Biochemist: The target is a leucine-rich repeat domain-containing protein from Oceanobacillus jeddahense, possibly just one domain of it: MDENEISDVTPLSNLENLQWLHLDENAISDITPLSNLKNLEILFLNNNAISDLDSLTDLENLWQLGLDDNLIEDITPLKELSLMDMYIRLNGNKFNDDDTINYLRNSGAIVDYDPEERNWEEDETETLAPDEEETEDPGKPE

The starting design is a 67-residue minibinder: SPSLEEVEMKVKLIVDMNRERAPNVSEEKIQEFRDALRAVLDSRGLTEEERKEKKREWFKVLREILQ

Predicted starting complex, target first:
């Protein structure tokens, strides 16, 4: 059943000296076990199933954080990070919070985020992929 | 501490990730980014202040390629 992707990162919780952790393209949703890895500097979790970021708030040594293509709806926990000279990737998620994005950037972070790249699987009534269908039905009667 | 091979693998990964997001950046600028990143990741034995300076230099280049 669970033979193909890593989903349980509990085994990593004891590796407190880790500085670089790459877990892209897995099936991780619970990152609580990572909260003890205080020496992490680079953490890539792109293409997982993460929605809750509270476990990241104590990782004060991070300067690169990849969270593209997850299920994040609330990015306000990121405001607790050390944001000066921080690079954060947040495309392809489910949040819509320009105020928090502005807060992160004004605090010194580079936030790689384009609201037109949000993950719209739950909102299929609008195909927000840029320029896919700009003028779809010129012949449709009004 | 990471080996040189681990450093180069990480440099390649990060450069490739950022190249995908930097639609109009010249190869010359990408090379600046790569060199600056390598300097941060291969800075074992530097003081904390020296590491901060190398991170700042990399961050400046990152801003230029991502705007």
């Amino acid at each position: 059943m669970d033979e193909n992707e890593i989903s349980d990162v509990t085994p990593l919780s004891n590796l407190e000296n880790l500085q670089w952790l790459h877990l892209d393209e897995n099936a991780i949703s619970d990152i609580t076990p990572l909260s003890n890895l205080k020496n992490l500097e680079i953490l890539f979790l792109n293409n997982n199933a993460i929605s809750d970021l509270d476990s990241l708030t104590d990782l004060e040594n991070l300067w690169q954080l990849g969270l593209d293509d997850n299920l994040i709806e609330d990015i306000t926990p990121l405001k607790e990070l050390s944001l000066m000279d921080m690079y954060i990737r947040l495309n392809g998620n489910k949040f819509n919070d320009d105020d928090t994005i502005n807060y992160l950037r004004n605090s010194g972070a580079i936030v790689d985020y384009d609201p037109e790249e949000r993950n719209w699987e739950e909102d299929e009534t609008e195909t927000l992929a840029p320029d896919e269908e700009e003028t779809e039905d010129p012949g449709k009667p009004e | 501490s990471p080996s040189l091979e681990e450093v180069e693998m990480k440099v390649k990964l990060i450069v490739d990730m950022n190249r995908e997001r930097a639609p109009n950046v010249s190869e010359e600028k990408i090379q600046e980014f790569r060199d600056a990143l390598r300097a941060v990741l291969d800075s074992r034995g530097l003081t904390e202040e020296e590491r901060k300076e190398k991170k700042r230099e990399w961050f400046k280049v990152l801003r230029e390629i991502l705007q």

Where do they meet?

Structural biologist: Mostly on the target's strands. Binder helix 1 lies against Trp20, His22 and Phe44, helix 2 against Trp20 and Trp63, and helix 3 across Trp63, Tyr87 and Ile110. Every structure and change in binding here is computed, not measured.

Biochemist: Does changing binder Arg51 to Leu make it a worse binder than the starting design?

Structural biologist: Yes, it is predicted to bind worse. Arg51, on helix 3, forms a salt bridge with target Glu41. Leucine holds no steady contact, so losing the charge pair probably matters. The start remains our working design.

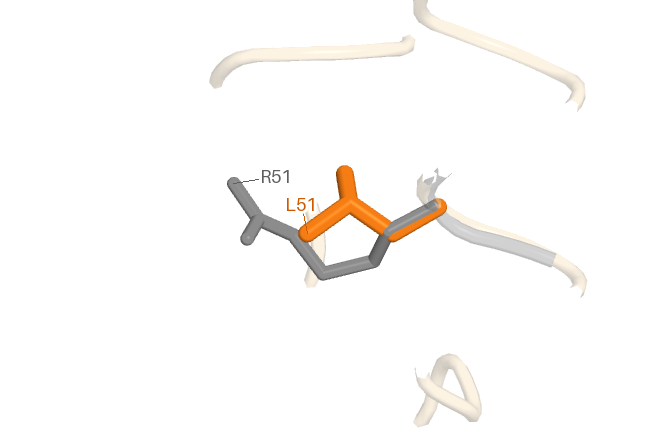
Arg51 to Leu, with the old binder overlaid on the new pose, the old side chain gray and the new orange; target residues, blue in close-ups, are too distant to appear. Each close-up shows one of several predicted models, with close polar atoms joined by dashes; the discussion ignores those that don't recur across predictions.

Biochemist: Classify the effect of binder Leu66 to Ala on binding.

Structural biologist: Sharply decreased, by prediction. Leu66, near the end of helix 3, rests against target Tyr87. The mutant has no reliable pose, but a methyl group is presumably too small to cover that ring.

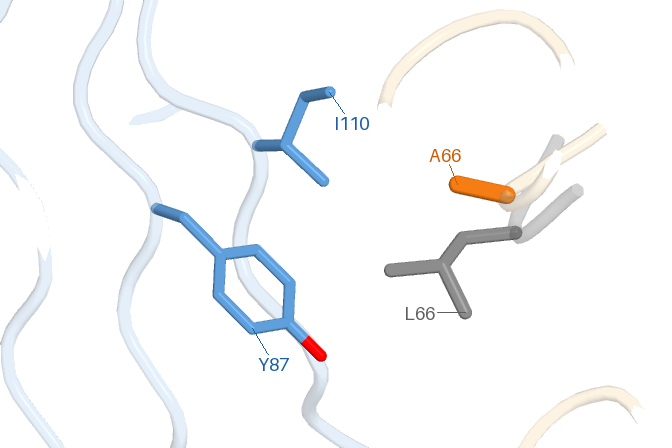
Leu66 to Ala, with target Tyr87 and Ile110.

Biochemist: Can the binder's Asn18 to Trp mutant out-bind the working design?

Structural biologist: No, it is predicted to fall short. Asn18, on helix 1, touches target Tyr87 and hydrogen-bonds to it. Tryptophan keeps the touch without the bond. That loss need not be the cause; the bulky ring may simply fit poorly.

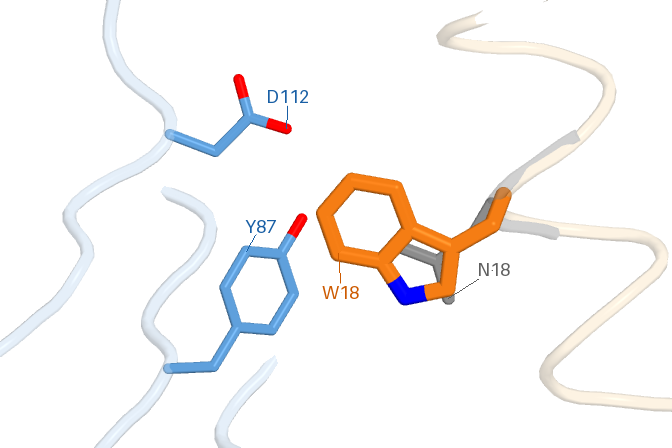
Asn18 to Trp, old binder overlaid on the new pose, with target Tyr87 and Asp112.

Biochemist: Would binder Leu62 to Ile be expected to raise or lower binding?

Structural biologist: Lower it, and greatly. Leu62, on helix 3, nestles against target Tyr87 and Ile110, while the mutant cannot be placed with confidence. Isoleucine is equally large but branches nearer the backbone, which suggests shape matters here.

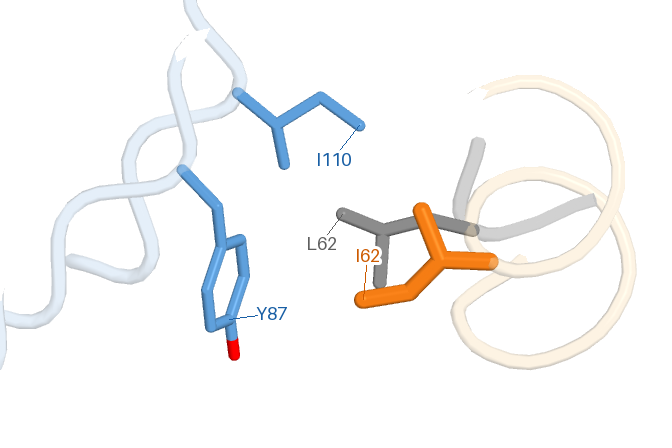
Leu62 to Ile, with target Tyr87 and Ile110.

Biochemist: How does binder Ile30 to Met fare?

Structural biologist: Better, in the prediction. Neither residue at this helix 2 position steadily touches the target. Elsewhere, binder Pro2 and Leu41 lose target Trp20, and binder Met17 loses target Arg89, so contacts don't explain the gain. Met30 joins the working design.

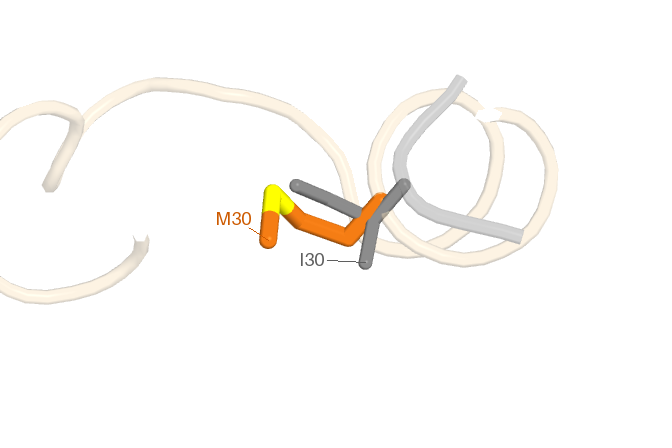
Ile30 to Met, with no target residue near enough to draw.

Biochemist: Is binding worse after binder Phe59 to Ile?

Structural biologist: Yes, predicted binding is far worse. From helix 3, Phe59 spans target Trp63, Asp85, Met86, Tyr87 and Ile110. The mutant yields no dependable pose; a short, branched side chain probably cannot replace that flat ring.

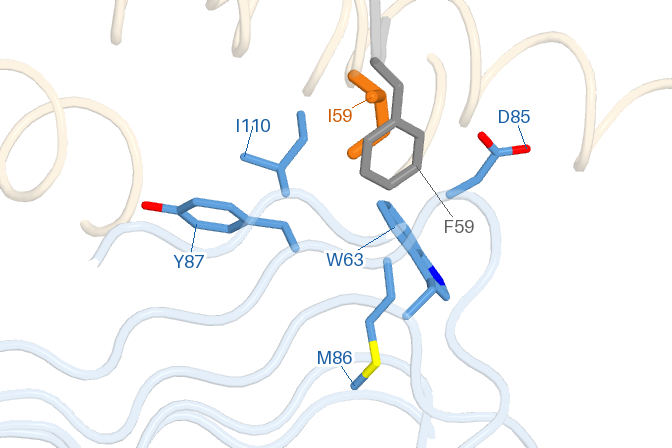
Phe59 to Ile, with target Trp63, Asp85, Met86, Tyr87 and Ile110.

Biochemist: Does binder Met17 to Asn leave binding increased, decreased or unchanged?

Structural biologist: Strongly decreased, as modelled. Met17, on helix 1, lies against target Phe44. The mutant's placement is uncertain, but a short polar amide is likely a poor partner for that hydrophobic ring.

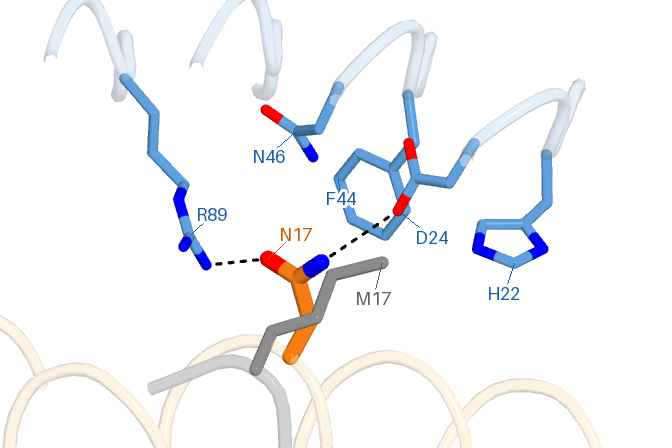
Met17 to Asn, with target His22, Asp24, Phe44, Asn46 and Arg89.

Biochemist: Can binder Arg51 to Gln beat the working design?

Structural biologist: No, it is predicted to fall far short, with no trustworthy pose. Glutamine is polar but neutral, so like leucine it cannot form the salt bridge to target Glu41. The positive charge appears to count.

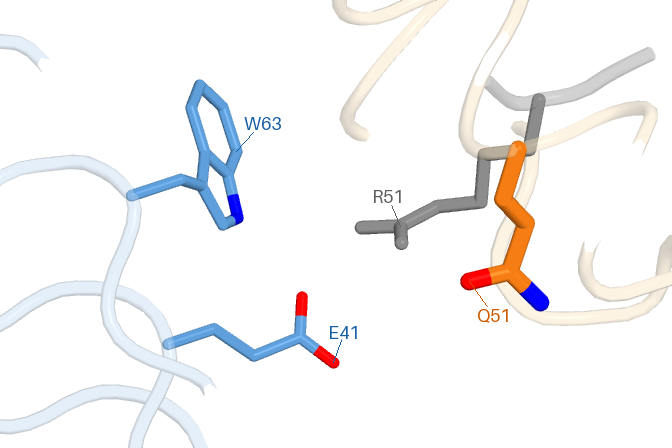
Arg51 to Gln, with target Glu41 and Trp63.

Biochemist: Should binder Leu13 to Asn raise or lower binding?

Structural biologist: Lower it, most likely. Leu13, on helix 1, sits against target His22 and Phe44, whereas asparagine only grazes His22. Binder Met17 regains target Arg89, apparently without making up for the lost hydrophobic packing.

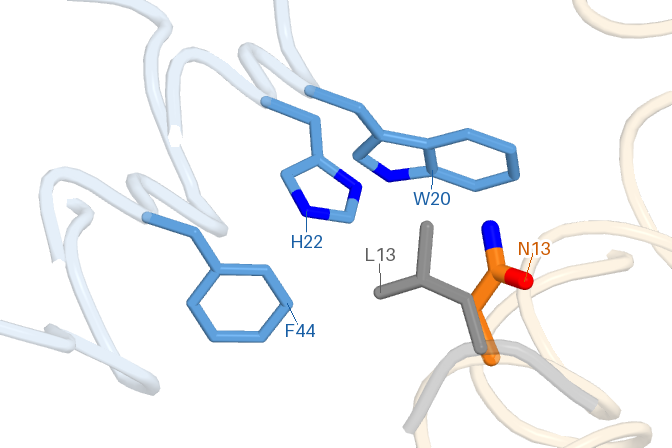
Leu13 to Asn, with target Trp20, His22 and Phe44.

Biochemist: How does binder Lys10 to Ala compare?

Structural biologist: It is predicted to fare worse. Both residues touch target Trp20 from helix 1, but alanine offers less surface, which may be the cost. The neighbors give a mixed picture: binder Leu13 loses target Phe44, while binder Pro2 and Leu41 regain Trp20.

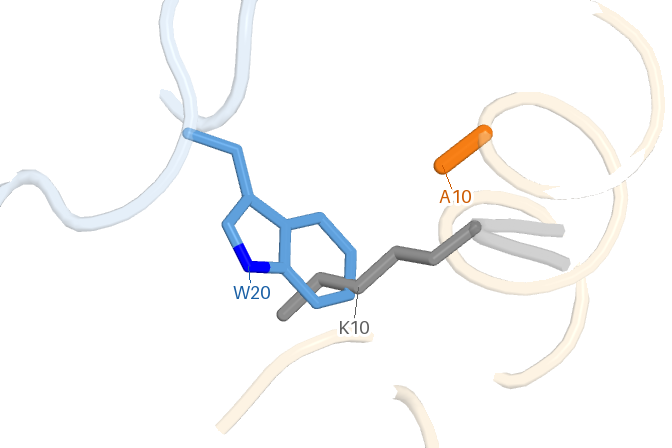
Lys10 to Ala, with target Trp20.

Biochemist: Does binder Lys55 to Tyr make a worse binder?

Structural biologist: Yes, much worse by prediction. Lys55, on helix 3, lies against target Trp63, and the mutant has no convincing pose. A flexible, positively charged chain may suit that indole and its acidic surroundings better than a rigid ring does.

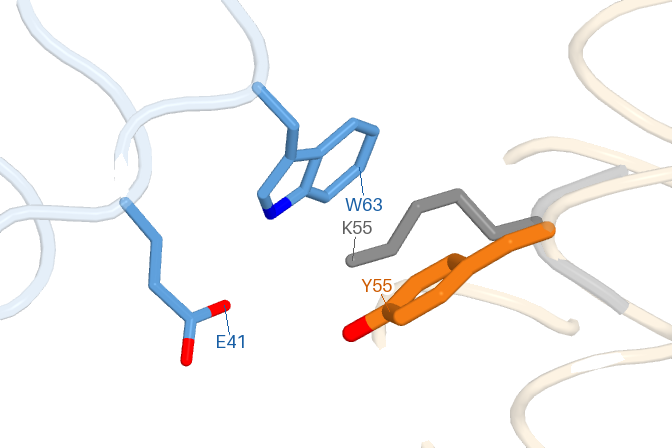
Lys55 to Tyr, mutant overlaid on the earlier pose, with target Glu41 and Trp63.

Biochemist: How would you classify the effect of binder Phe59 to Trp?

Structural biologist: Predicted binding is greatly decreased, and the pose becomes unreliable. Tryptophan is still aromatic, but may be too large for the space phenylalanine fills between target Trp63 and Ile110.

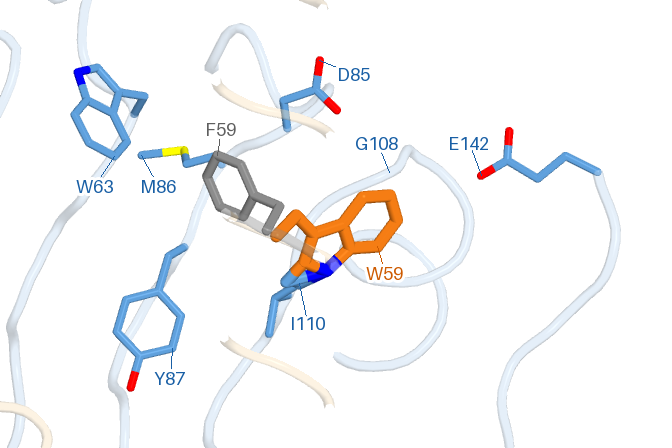
Phe59 to Trp, with target residues including Trp63, Asp85, Met86, Tyr87 and Ile110.

Biochemist: Can binder Lys55 to Leu out-bind the working design?

Structural biologist: No, the prediction puts it far behind, without a dependable pose. Leucine and tyrosine both give up lysine's charge and flexible reach, so hydrophobic surface alone seems insufficient at this spot beside target Trp63.

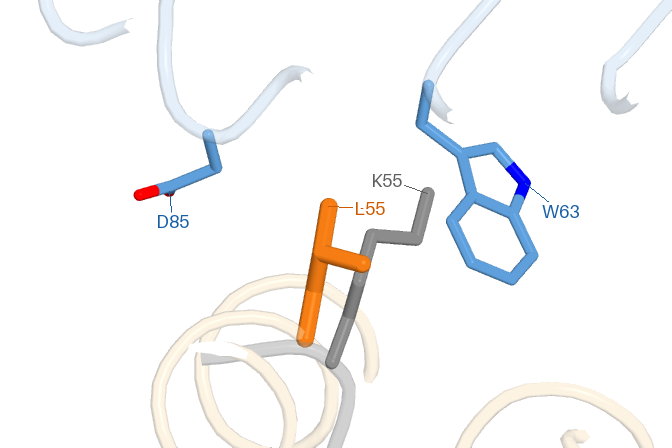
Lys55 to Leu, with target Trp63 and Asp85.

Biochemist: Which way would binder Arg63 to His move binding?

Structural biologist: Down, most likely. Both residues touch target Ile110 from helix 3, but in the mutant, binder Phe59 loses target Trp63 and Tyr87. The shorter side chain may seat the helix differently, though these contacts don't settle the cause.

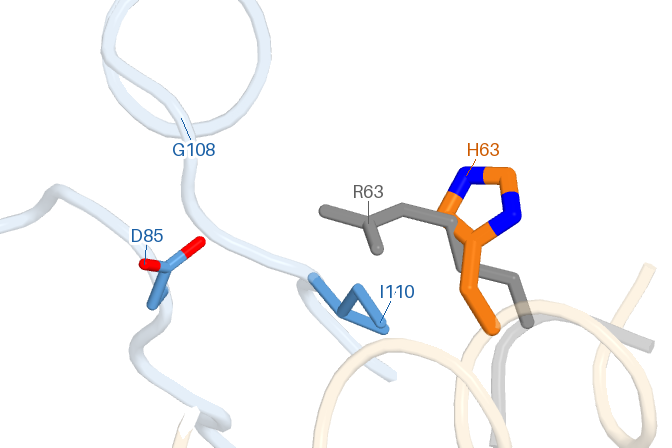
Arg63 to His, with target Asp85, Gly108 and Ile110.

Biochemist: Briefly, how does binder Leu13 to Met fare?

Structural biologist: Worse, as computed. Methionine keeps target His22 but, like asparagine, loses Phe44, and binder Pro2 and Leu41 returning to target Trp20 doesn't compensate. Leucine's branched tip seems better shaped to meet both rings.

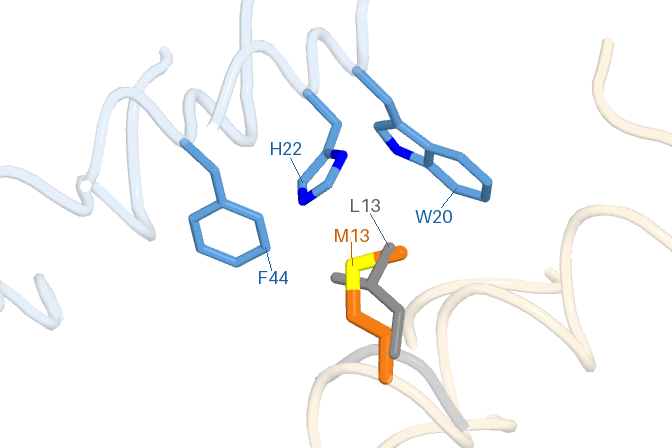
Leu13 to Met, with target Trp20, His22 and Phe44.

Biochemist: Is the design a worse binder after its Lys10 to Trp substitution?

Structural biologist: No, it is predicted to bind far better. Lysine touches only target Trp20, while tryptophan also reaches Leu21, His22, Ile42 and Phe44. Binder Pro2 and Leu41 regain Trp20 too. The broad indole probably covers a largely hydrophobic patch that lysine and alanine leave open. The working design now carries Trp10 and Met30.

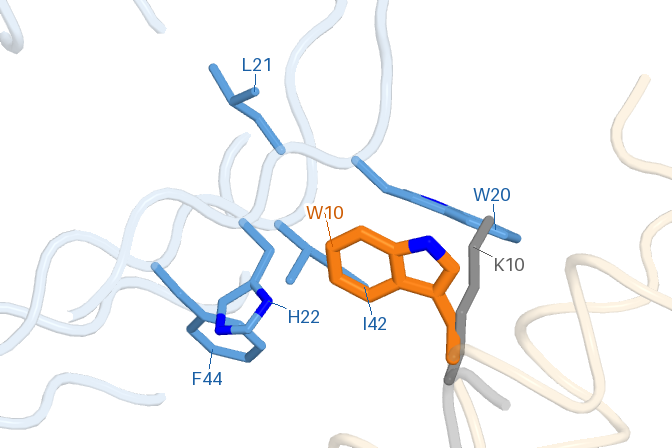
Lys10 to Trp, with target Trp20, Leu21, His22, Ile42 and Phe44.

Biochemist: Classify binding after binder Arg21 to Ala.

Structural biologist: Decreased, in the prediction. Arg21, on helix 1, forms a salt bridge with target Asp112, though it sits near the like charge of target Arg89. Alanine merely brushes Asp112. The bridge and packing seem to outweigh any repulsion.

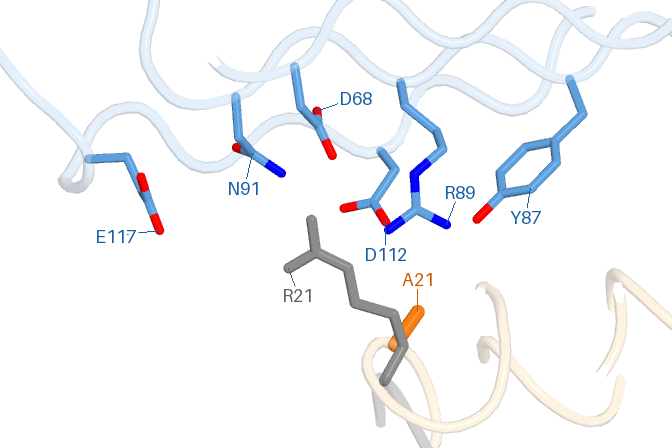
Arg21 to Ala, with target residues including Asp68, Arg89, Asp112 and Glu117.

Biochemist: Can binder Phe59 to Tyr outdo the working design?

Structural biologist: No, it is predicted to fall short. Tyrosine keeps target Asp85 and Ile110 and hydrogen-bonds to the backbone of Gly108 and Ile110, but loses Trp63, Met86 and Tyr87. Satisfying the hydroxyl may pull the ring from its best fit.

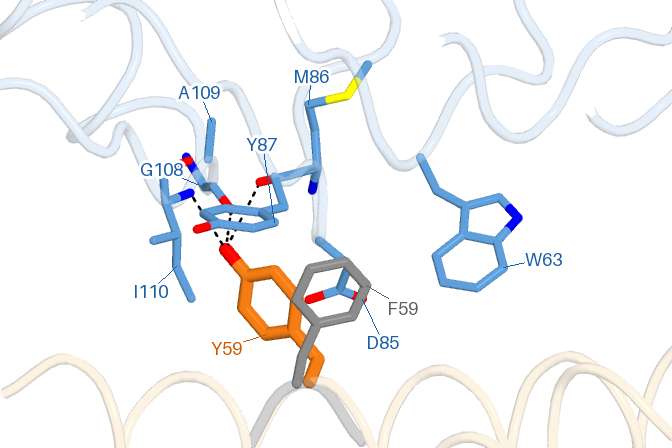
Phe59 to Tyr, with target residues including Trp63, Met86, Tyr87, Gly108 and Ile110.

Biochemist: Would you expect binder Asn18 to Leu to raise or lower binding?

Structural biologist: Raise it, most likely. Leucine drops the hydrogen bond to target Tyr87 and makes no steady contact, so that bond looks dispensable. Binder Leu37 gains target Trp63, while binder Phe59 loses Trp63 and Tyr87. These shifts offer no clear explanation; leucine may favor the helix without tryptophan's bulk. Leu18 is kept.

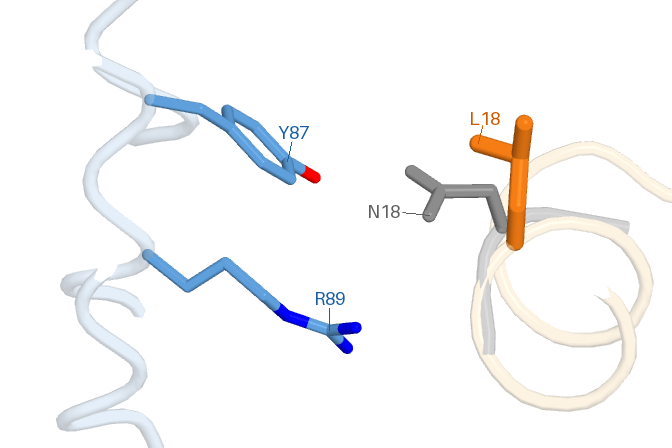
Asn18 to Leu, with target Tyr87 and Arg89.

Biochemist: Which design comes out best overall?

Structural biologist: The one combining Lys10 to Trp, Asn18 to Leu and Ile30 to Met. It has a confidently modelled interface and is predicted to bind far better than the start. Its sequence is: SPSLEEVEMWVKLIVDMLRERAPNVSEEKMQEFRDALRAVLDSRGLTEEERKEKKREWFKVLREILQ

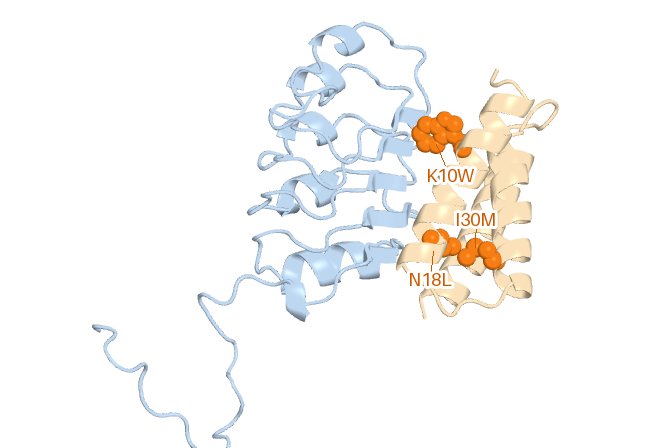
The final complex, target pale blue and binder pale orange, with side chains that differ from the start as orange spheres.

Biochemist: So what does this target want from a binder?

Structural biologist: The predictions favor closely fitted hydrophobic side chains over its exposed rings. On binder helix 1, that means Trp10 across the target's Trp20 to Phe44 patch, Leu13 against His22 and Phe44, and Met17 on Phe44. On helix 3, it means Phe59 and Leu62 against target Ile110, with Leu62 and Leu66 covering Tyr87. Binder Leu37, Val40, Leu41 and Trp58 gather around target Trp63, though their roles are untested.

Long, positive side chains are favored too: binder Arg21 for target Asp112, Arg51 for Glu41, Lys55 beside Trp63 and Arg63 beside Ile110. Binder Leu18 and Met30 help in the predictions without steady target contact.

The predictions argue against removing those charges, putting short polar residues at binder positions 13 or 17, shrinking 10 or 66, or placing tryptophan at 18. Even conservative substitutions at 13, 59 and 62 lose predicted binding, and a new hydrogen bond at 59 does not appear to repay lost packing.